# Fitting a helical minibinder to a phage-related tail protein

How does a binder cover a surface that is greasy in the middle and charged around the rim? This site on a phage-related tail protein from Alphaproteobacteria poses that problem, with leucines, alanines and glycines lying beside acidic and basic side chains that are costly to pull out of water.

Target sequence: MTEAIAEIRTVALDAPIQRGEQTIESIQIRKPKSGELRGLALVELGQLKVDALTKLLPRVTMPMLTPAEVSNMDPADLLACGAEIGSFLLQRAQRTDALDR

Starting minibinder, 93 residues: SAREEKGRRVYVALLVAISVIDELGKPPEEEIERLERLAREVLEAFAVSSEEGLRAVRETLAVMRRVIDKYQSPEDADTLHRLLRKIWRLARQ

Co-folded model of the target and the binder:
């Protein structure tokens, strides 16, 4: 149990995503790694910029979403995903702030 | 603690909702500032107890619904109300 378990957030989709015969009714979002945030502004992620979420969600979702699927998500579901990512980033910013002091 | 972590998740979700309300509906700045104060109070309330947190969320969501209904198109309001229901479910878990 001392081994780090990736923190996972599950988002139930109000509008399930269809992939041919497959129906995705929920997605899991894991805490992004530092490299996965490269090129993304924290302000833009906190403001739910669609372009930023479209780049990040495919990297951190299970099942992995495509950029097209993110662009076609129900807005409430997309916002819920953004909120979970924002909560991970707030947690990270608090840790970094403490270390810089 | 799990309670404080829930408070942070709910707080961020409220900030997300406020950002969308602001961008789409363009309510007066004083309405946005009011919602931001209420969201911070939710975070603080969860630090005290789950009961305090839930009371603060209920109040904040009620105010948000009124602002949404006043300043948003019906389609945008529907999306935002669905987001608020997701926030309520999160707070109660």
């Amino acid at each position: 149990m001392t081994e780090a378990i990736a923190e996972i957030r599950t988002v139930a989709l109000d509008a399930p995503i269809q992939r041919g015969e497959q129906t995705i009714e929920s997605i899991q979002i894991r805490k992004p790694k530092s490299g996965e945030l490269r090129g993304l502004a924290l302000v833009e992620l906190g403001q739910l910029k669609v372009d930023a979420l479209t780049k990040l969600l495919p990297r951190v979702t299970m099942p992995m979403l495509t950029p097209a699927e993110v662009s076609n998500m129900d807005p409430a579901d997309l916002l819920a995903c953004g909120a979970e990512i924002g909560s991970f980033l707030l947690q990270r910013a608090q840790r970094t702030d403490a270390l810089d002091r | 603690s799990a309670r404080e972590e829930k408070g942070r998740r709910v707080y961020v979700a409220l900030l997300v909702a406020i950002s969308v309300i602001d961008e789409l509906g363009k309510p007066p700045e004083e309405e946005i500032e009011r919602l931001e104060r209420l969201a911070r109070e939710v975070l603080e309330a969860f630090a005290v107890s789950s009961e305090e947190g839930l009371r603060a969320v209920r109040e904040t969501l009620a105010v948000m619904r009124r602002v949404i209904d006043k300043y948003q198109s019906p389609e945008d309001a529907d999306t935002l109300h669905r987001l608020l229901r997701k926030i309520w479910r999160l707070a109660r878990q």

Every structure here is predicted, and every verdict on binding is computed rather than measured.

On binder helix 1, V12 and V16 rest against target L48, A83 and their neighbours, while E5 pairs with target R9 and the binder's own R9 with target E84. On helix 4, L83 meets target L79, and R82 and K86 form salt bridges with target aspartates. Each candidate carries edits to the current lead, initially this starting binder.

## The charged rim

Q: Give me a call on R8T, R9V and K86L together: keep, cut, or indifferent?

A: Cut; predicted binding worsens greatly. Binder R9 loses the charge that pairs with target E84, and K86 the charge that pairs with target D14 and D77, whereas R8 only grazes target Q94 to begin with. The candidate cannot be placed reliably, and no single edit can be blamed.

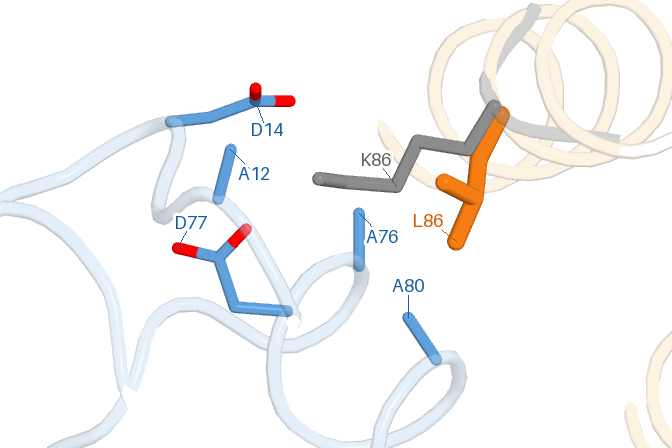
K86L laid onto the earlier pose near target D14, A76 and D77, with the old side chain gray, the new one orange and target residues blue. The close-ups each come from a single predicted structure, whose polar contacts are dashed; only those that persist from model to model count as bonds in the text.

Q: Would the E5Q, L83K candidate bind less well than the current lead?

A: Yes, it is predicted to bind far less well. Binder E5 gives up its salt bridge with target R9, and a charge replaces the leucine lying against target L79. Either could explain why no dependable pose emerges.

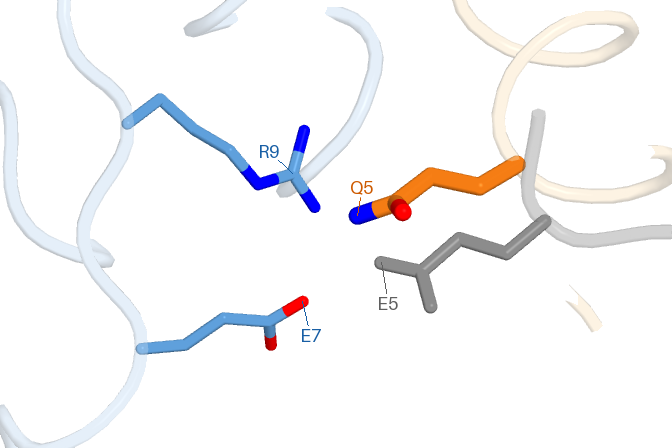
E5Q beside target E7 and R9.

Q: Is R34E worth synthesizing if my goal is tighter binding?

A: Probably not; predicted binding looks unchanged. On binder helix 2, neither residue makes lasting contact with the target, which probably explains why reversing the charge matters so little. The starting design remains the lead.

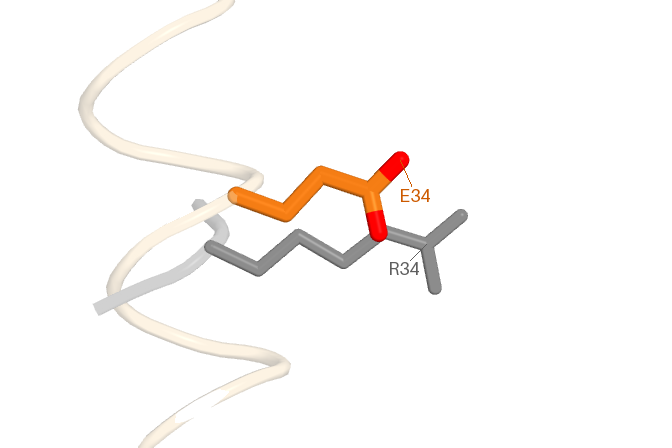
R34E, with no target residue close enough to draw.

## The central helical face

Q: Keep, cut, or indifferent on R9N, V12S and L83I?

A: Keep; modelled binding improves, and all three edits enter the lead. Binder N9 replaces the salt bridge to target E84 with a hydrogen bond and removes a positive charge near target R9. S12 still sits against target A83 and G86, where tiny residues allow a close approach, and adds a hydrogen bond to the backbone of target S87. I83 reaches target P75 as well as L79.

The pose also shifts, bringing binder R8 onto target L90 and binder L15 onto target L48. The gain belongs to the combination.

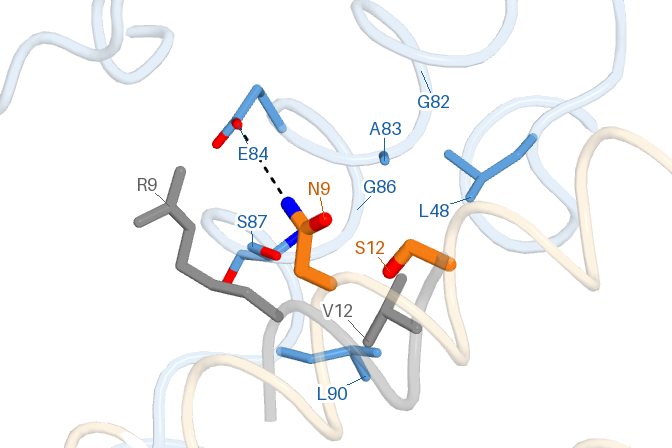
V12S and R9N with target A83, E84, G86 and S87.

## Helix 4 and the patch around target D74 and L79

Q: Would E4Q with R82F weaken binding relative to the current lead?

A: Yes, severely in the prediction, with no trustworthy pose. Binder E4 has no regular partner on the target, while R82 pairs with target D74. Phenylalanine offers that carboxylate neither a charge nor a hydrogen bond, making it the likelier, though unproven, cause.

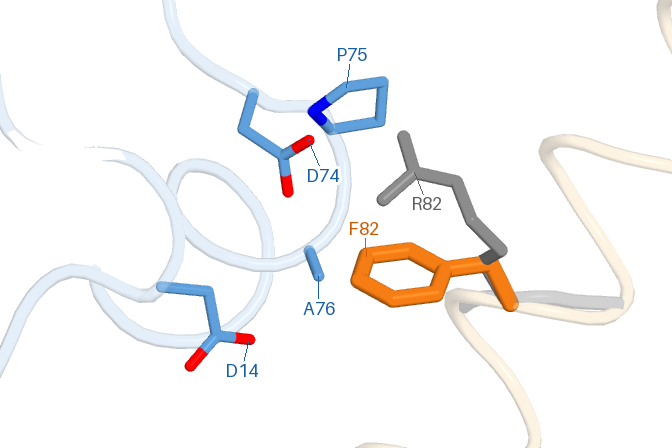
R82F laid onto the earlier pose, near target D74, P75 and A76.

Q: Is the E5P, R82L candidate worth making for tighter binding?

A: No, it is expected to bind far worse. The edits remove the partners of target R9 and D74, and proline may also disturb binder helix 1. No convincing complex forms, and these effects cannot be separated.

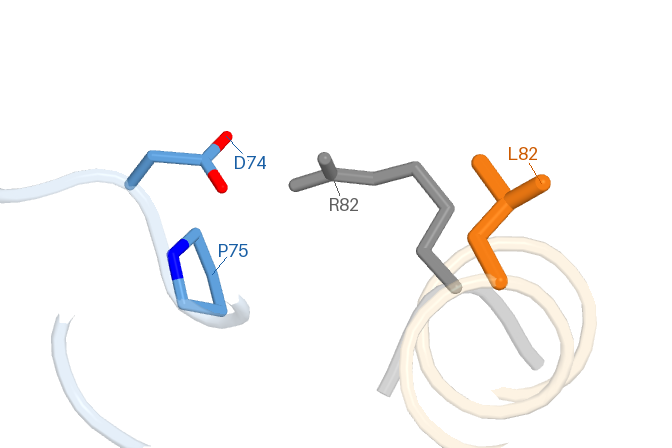
R82L laid onto the earlier pose, beside target D74 and P75.

Q: What is the call on S12V with I83W: keep, cut, or indifferent?

A: Cut; computed binding falls sharply, and the pose becomes uncertain. Valine cannot make serine's hydrogen bond to target S87, and tryptophan may be too bulky for isoleucine's place against target P75 and L79.

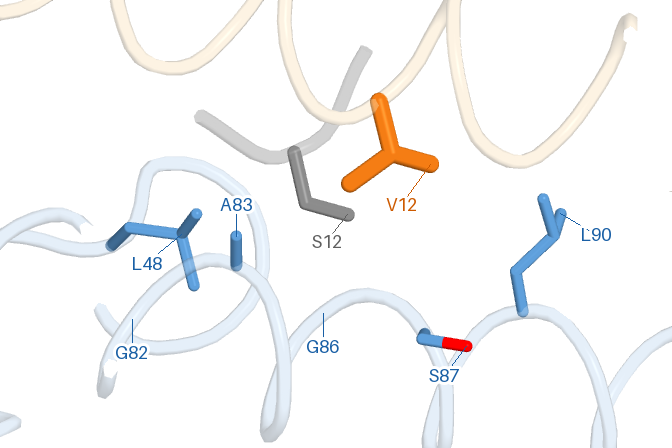
S12V among target A83, G86, S87 and L90.

Q: Would I83Y alone bind less well than the current lead?

A: Yes, less well by prediction. Tyrosine keeps target L79 but exchanges target P75 for A80. The binder shifts, and despite some new contacts, R8 leaves target L90 and L15 leaves target L48. A large ring on helix 4 apparently disturbs the seating of helix 1.

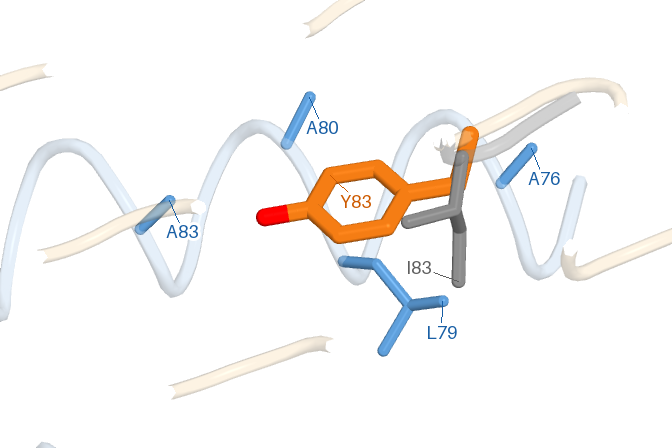
I83Y near target A76, L79 and A80, with the old binder laid onto the new pose.

## The flanks at target L90, D14 and D74

Q: Does R8S merit synthesis if I want tighter binding?

A: No, its predicted binding is worse. Binder R8 lies against target L90, whereas serine only brushes target S87 and L90. This suggests that arginine is useful here for its long side chain, which offers a leucine some packing surface.

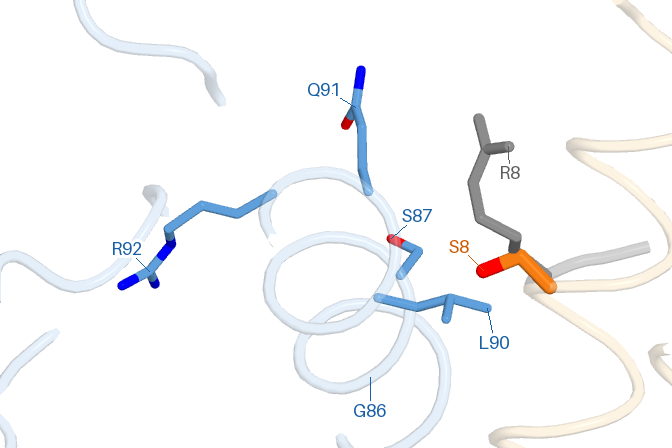
R8S near target S87, L90 and Q91.

Q: Give me a call on A13S with K86R: keep, cut, or indifferent?

A: Cut; modelled binding worsens. Binder residue 13 touches target L79 either way. R86 retains the salt bridge to target D14 and gains a hydrogen bond to the backbone of target A76, but loses lysine's contact with target L79. Poorer nonpolar cover for that leucine may be the cost, though the contacts do not settle it.

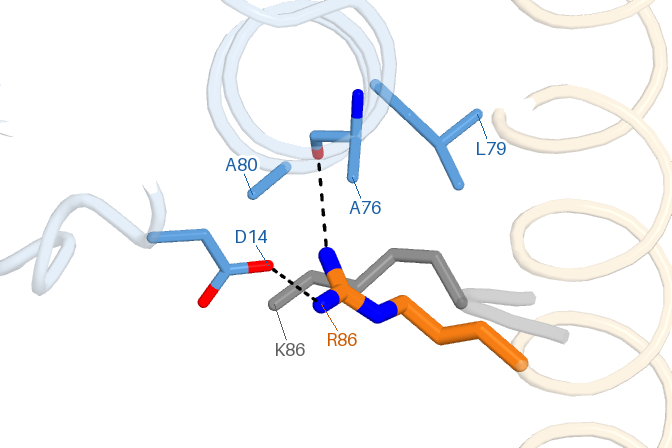
K86R with target D14, A76 and L79.

Q: Would a candidate with R8Q, N9I and R82N bind less well than the current lead?

A: No, it is predicted to bind about as well, and the lead stands. Binder Q8 preserves the packing against target L90, but I9 loses the hydrogen bond to target E84, and N82 the salt bridge to target D74. The contacts do not explain why these losses cost so little.

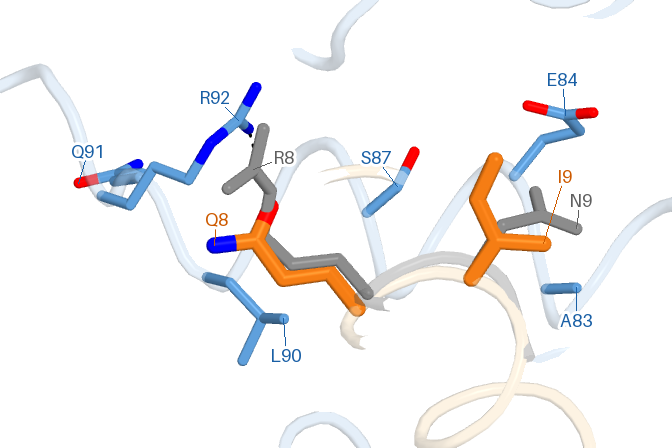
R8Q and N9I near target A83, E84, S87 and L90.

Q: Is R8A with R82Y worth synthesizing for a tighter grip?

A: No, it is computed to bind far worse, without a reliable pose. Alanine is probably too short to replace binder R8 against target L90, and tyrosine ends the pairing with target D74. Since a candidate with N82 holds up, that lost salt bridge alone seems an insufficient explanation.

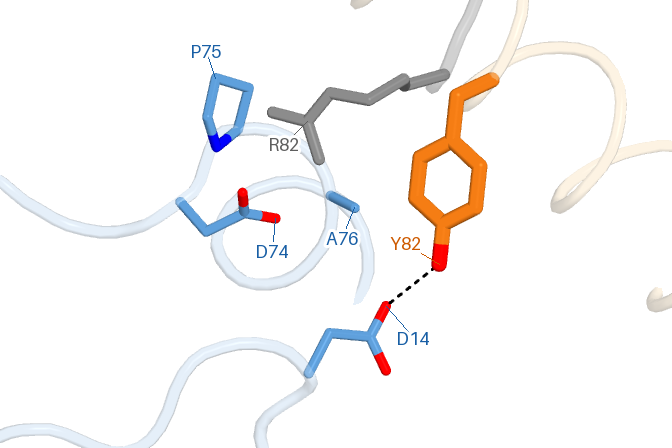
R82Y near target D74, P75 and A76.

## Along helix 1 and across to helix 4

Q: Keep, cut, or indifferent on R8W with I83L?

A: Keep; predicted binding improves, and this becomes the current lead. Binder W8 covers target Q91 as well as L90, plausibly through its broad ring. L83 retains target P75 and L79 and adds A76. Binder S19 loses a hydrogen bond to the backbone of target L48, but the wider packing appears to outweigh it. Neither edit can take sole credit.

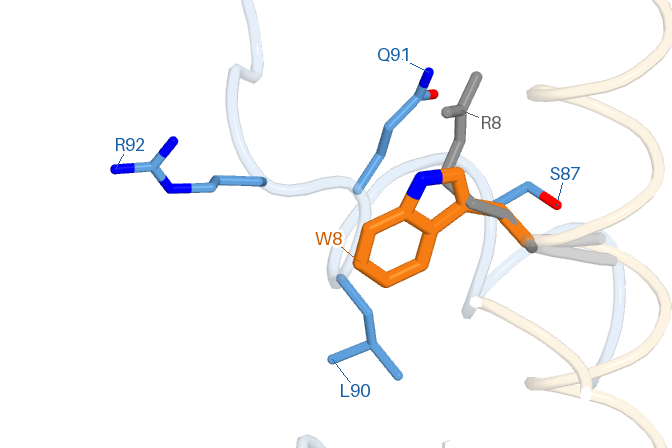
R8W beside target S87, L90 and Q91.

Q: Would W8R with S19D bind less well than this lead?

A: Yes, far less well in the model, which finds no secure placement. The ring against target L90 and Q91 is gone, and aspartate replaces the serine touching target K49. Earlier leads accommodate R8, so suspicion falls on binder D19. Despite the nearby lysine, its charge may be hard to bury.

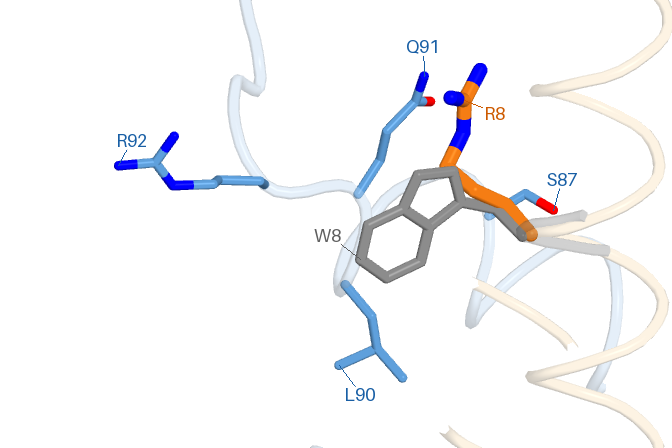
W8R laid onto the earlier pose, near target L90 and Q91.

Q: Is E23K worth making if the aim is tighter binding?

A: No, its expected binding is far worse, and no clear pose emerges. Binder E23 only skims target K49 and V50, so direct contacts hardly explain the drop. Repulsion between the new lysine and target K49 is plausible, since charges act without touching.

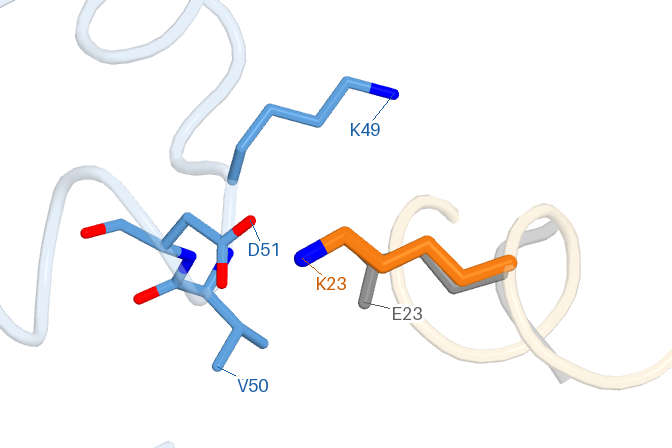
E23K laid onto the earlier pose, near target K49, V50 and D51.

Q: Your call on N9R: keep, cut, or indifferent?

A: Keep; computed binding improves, and arginine returns to the lead. Binder N9 hydrogen-bonds to target E84, whereas arginine forms a salt bridge with it and lies along it, still touching target A83. That pairing seems to outweigh the like charge of target R9 nearby. An edit carried in with a successful group, as R9N was, need not be the best choice at its position.

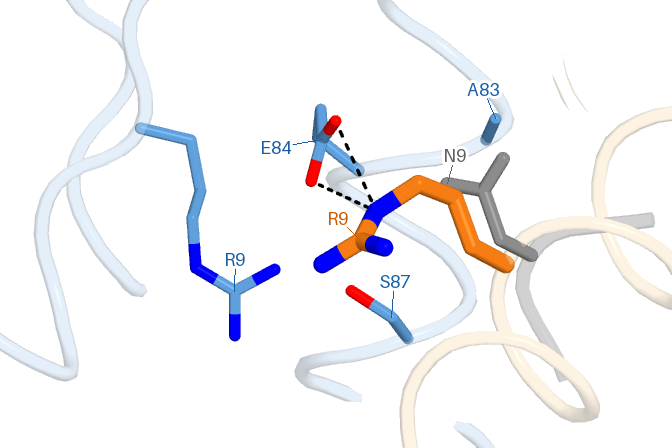
N9R with target R9, A83, E84 and S87.

Q: Would A17W with K86I bind less well than the current lead?

A: No, about as well by prediction, so neither edit is carried forward. Binder residue 17 scarcely reaches target L79 at either size. I86 gives up the salt bridge to target D14 but keeps target A76 and adds L79, so nonpolar packing may compensate.

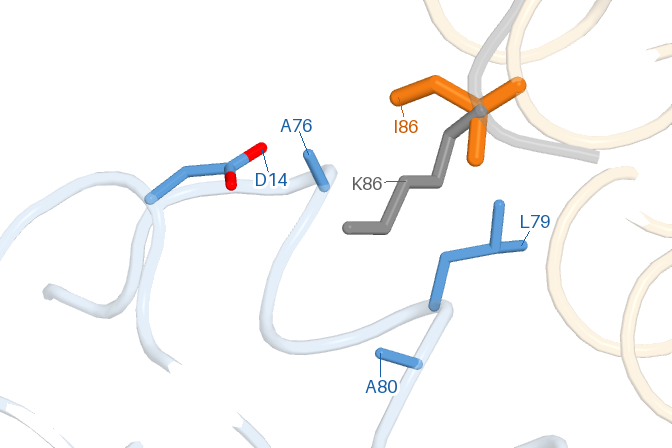
K86I with target D14, A76 and L79.

## What this target wants from a binder

The best design is the lead produced by N9R, predicted to bind far better than the start. With R9 and L83 restored, its only net edits are R8W and V12S.

Final sequence: SAREEKGWRVYSALLVAISVIDELGKPPEEEIERLERLAREVLEAFAVSSEEGLRAVRETLAVMRRVIDKYQSPEDADTLHRLLRKIWRLARQ

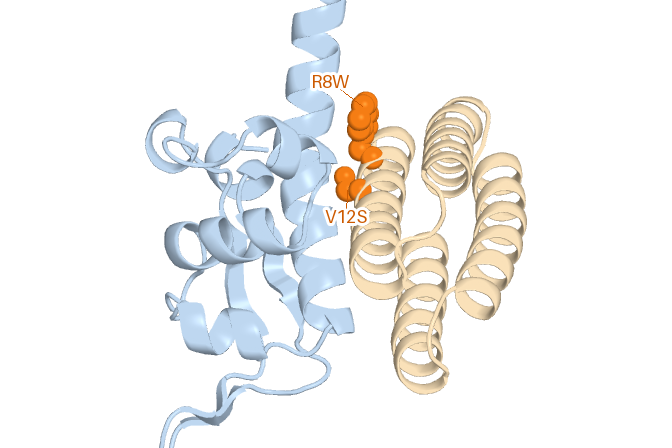
The final complex, with the target pale blue, the binder pale orange and the changed side chains, W8 and S12, as orange spheres.

On binder helix 1, the predictions favor a large side chain at position 8 over target L90, with tryptophan in the best design. They favor serine at 12, hydrogen-bonded to the backbone of target S87, and arginine at 9, paired with target E84. Binder L15 and V16 cover target L48, although no candidate varies them.

On helix 4, they favor leucine or isoleucine at 83 against target P75 and L79, and a polar residue at 82 near target D74. Lysine at 86 pairs with target D14, though a candidate with isoleucine there does about as well.

The clearest things to avoid, each tested alone, are shortening binder position 8 to serine, placing tyrosine at 83, and putting lysine at 23 near target K49. The predictions also disfavor aspartate at 19, lysine or tryptophan at 83, and leucine or an aromatic ring at 82, but that evidence comes only from combined edits.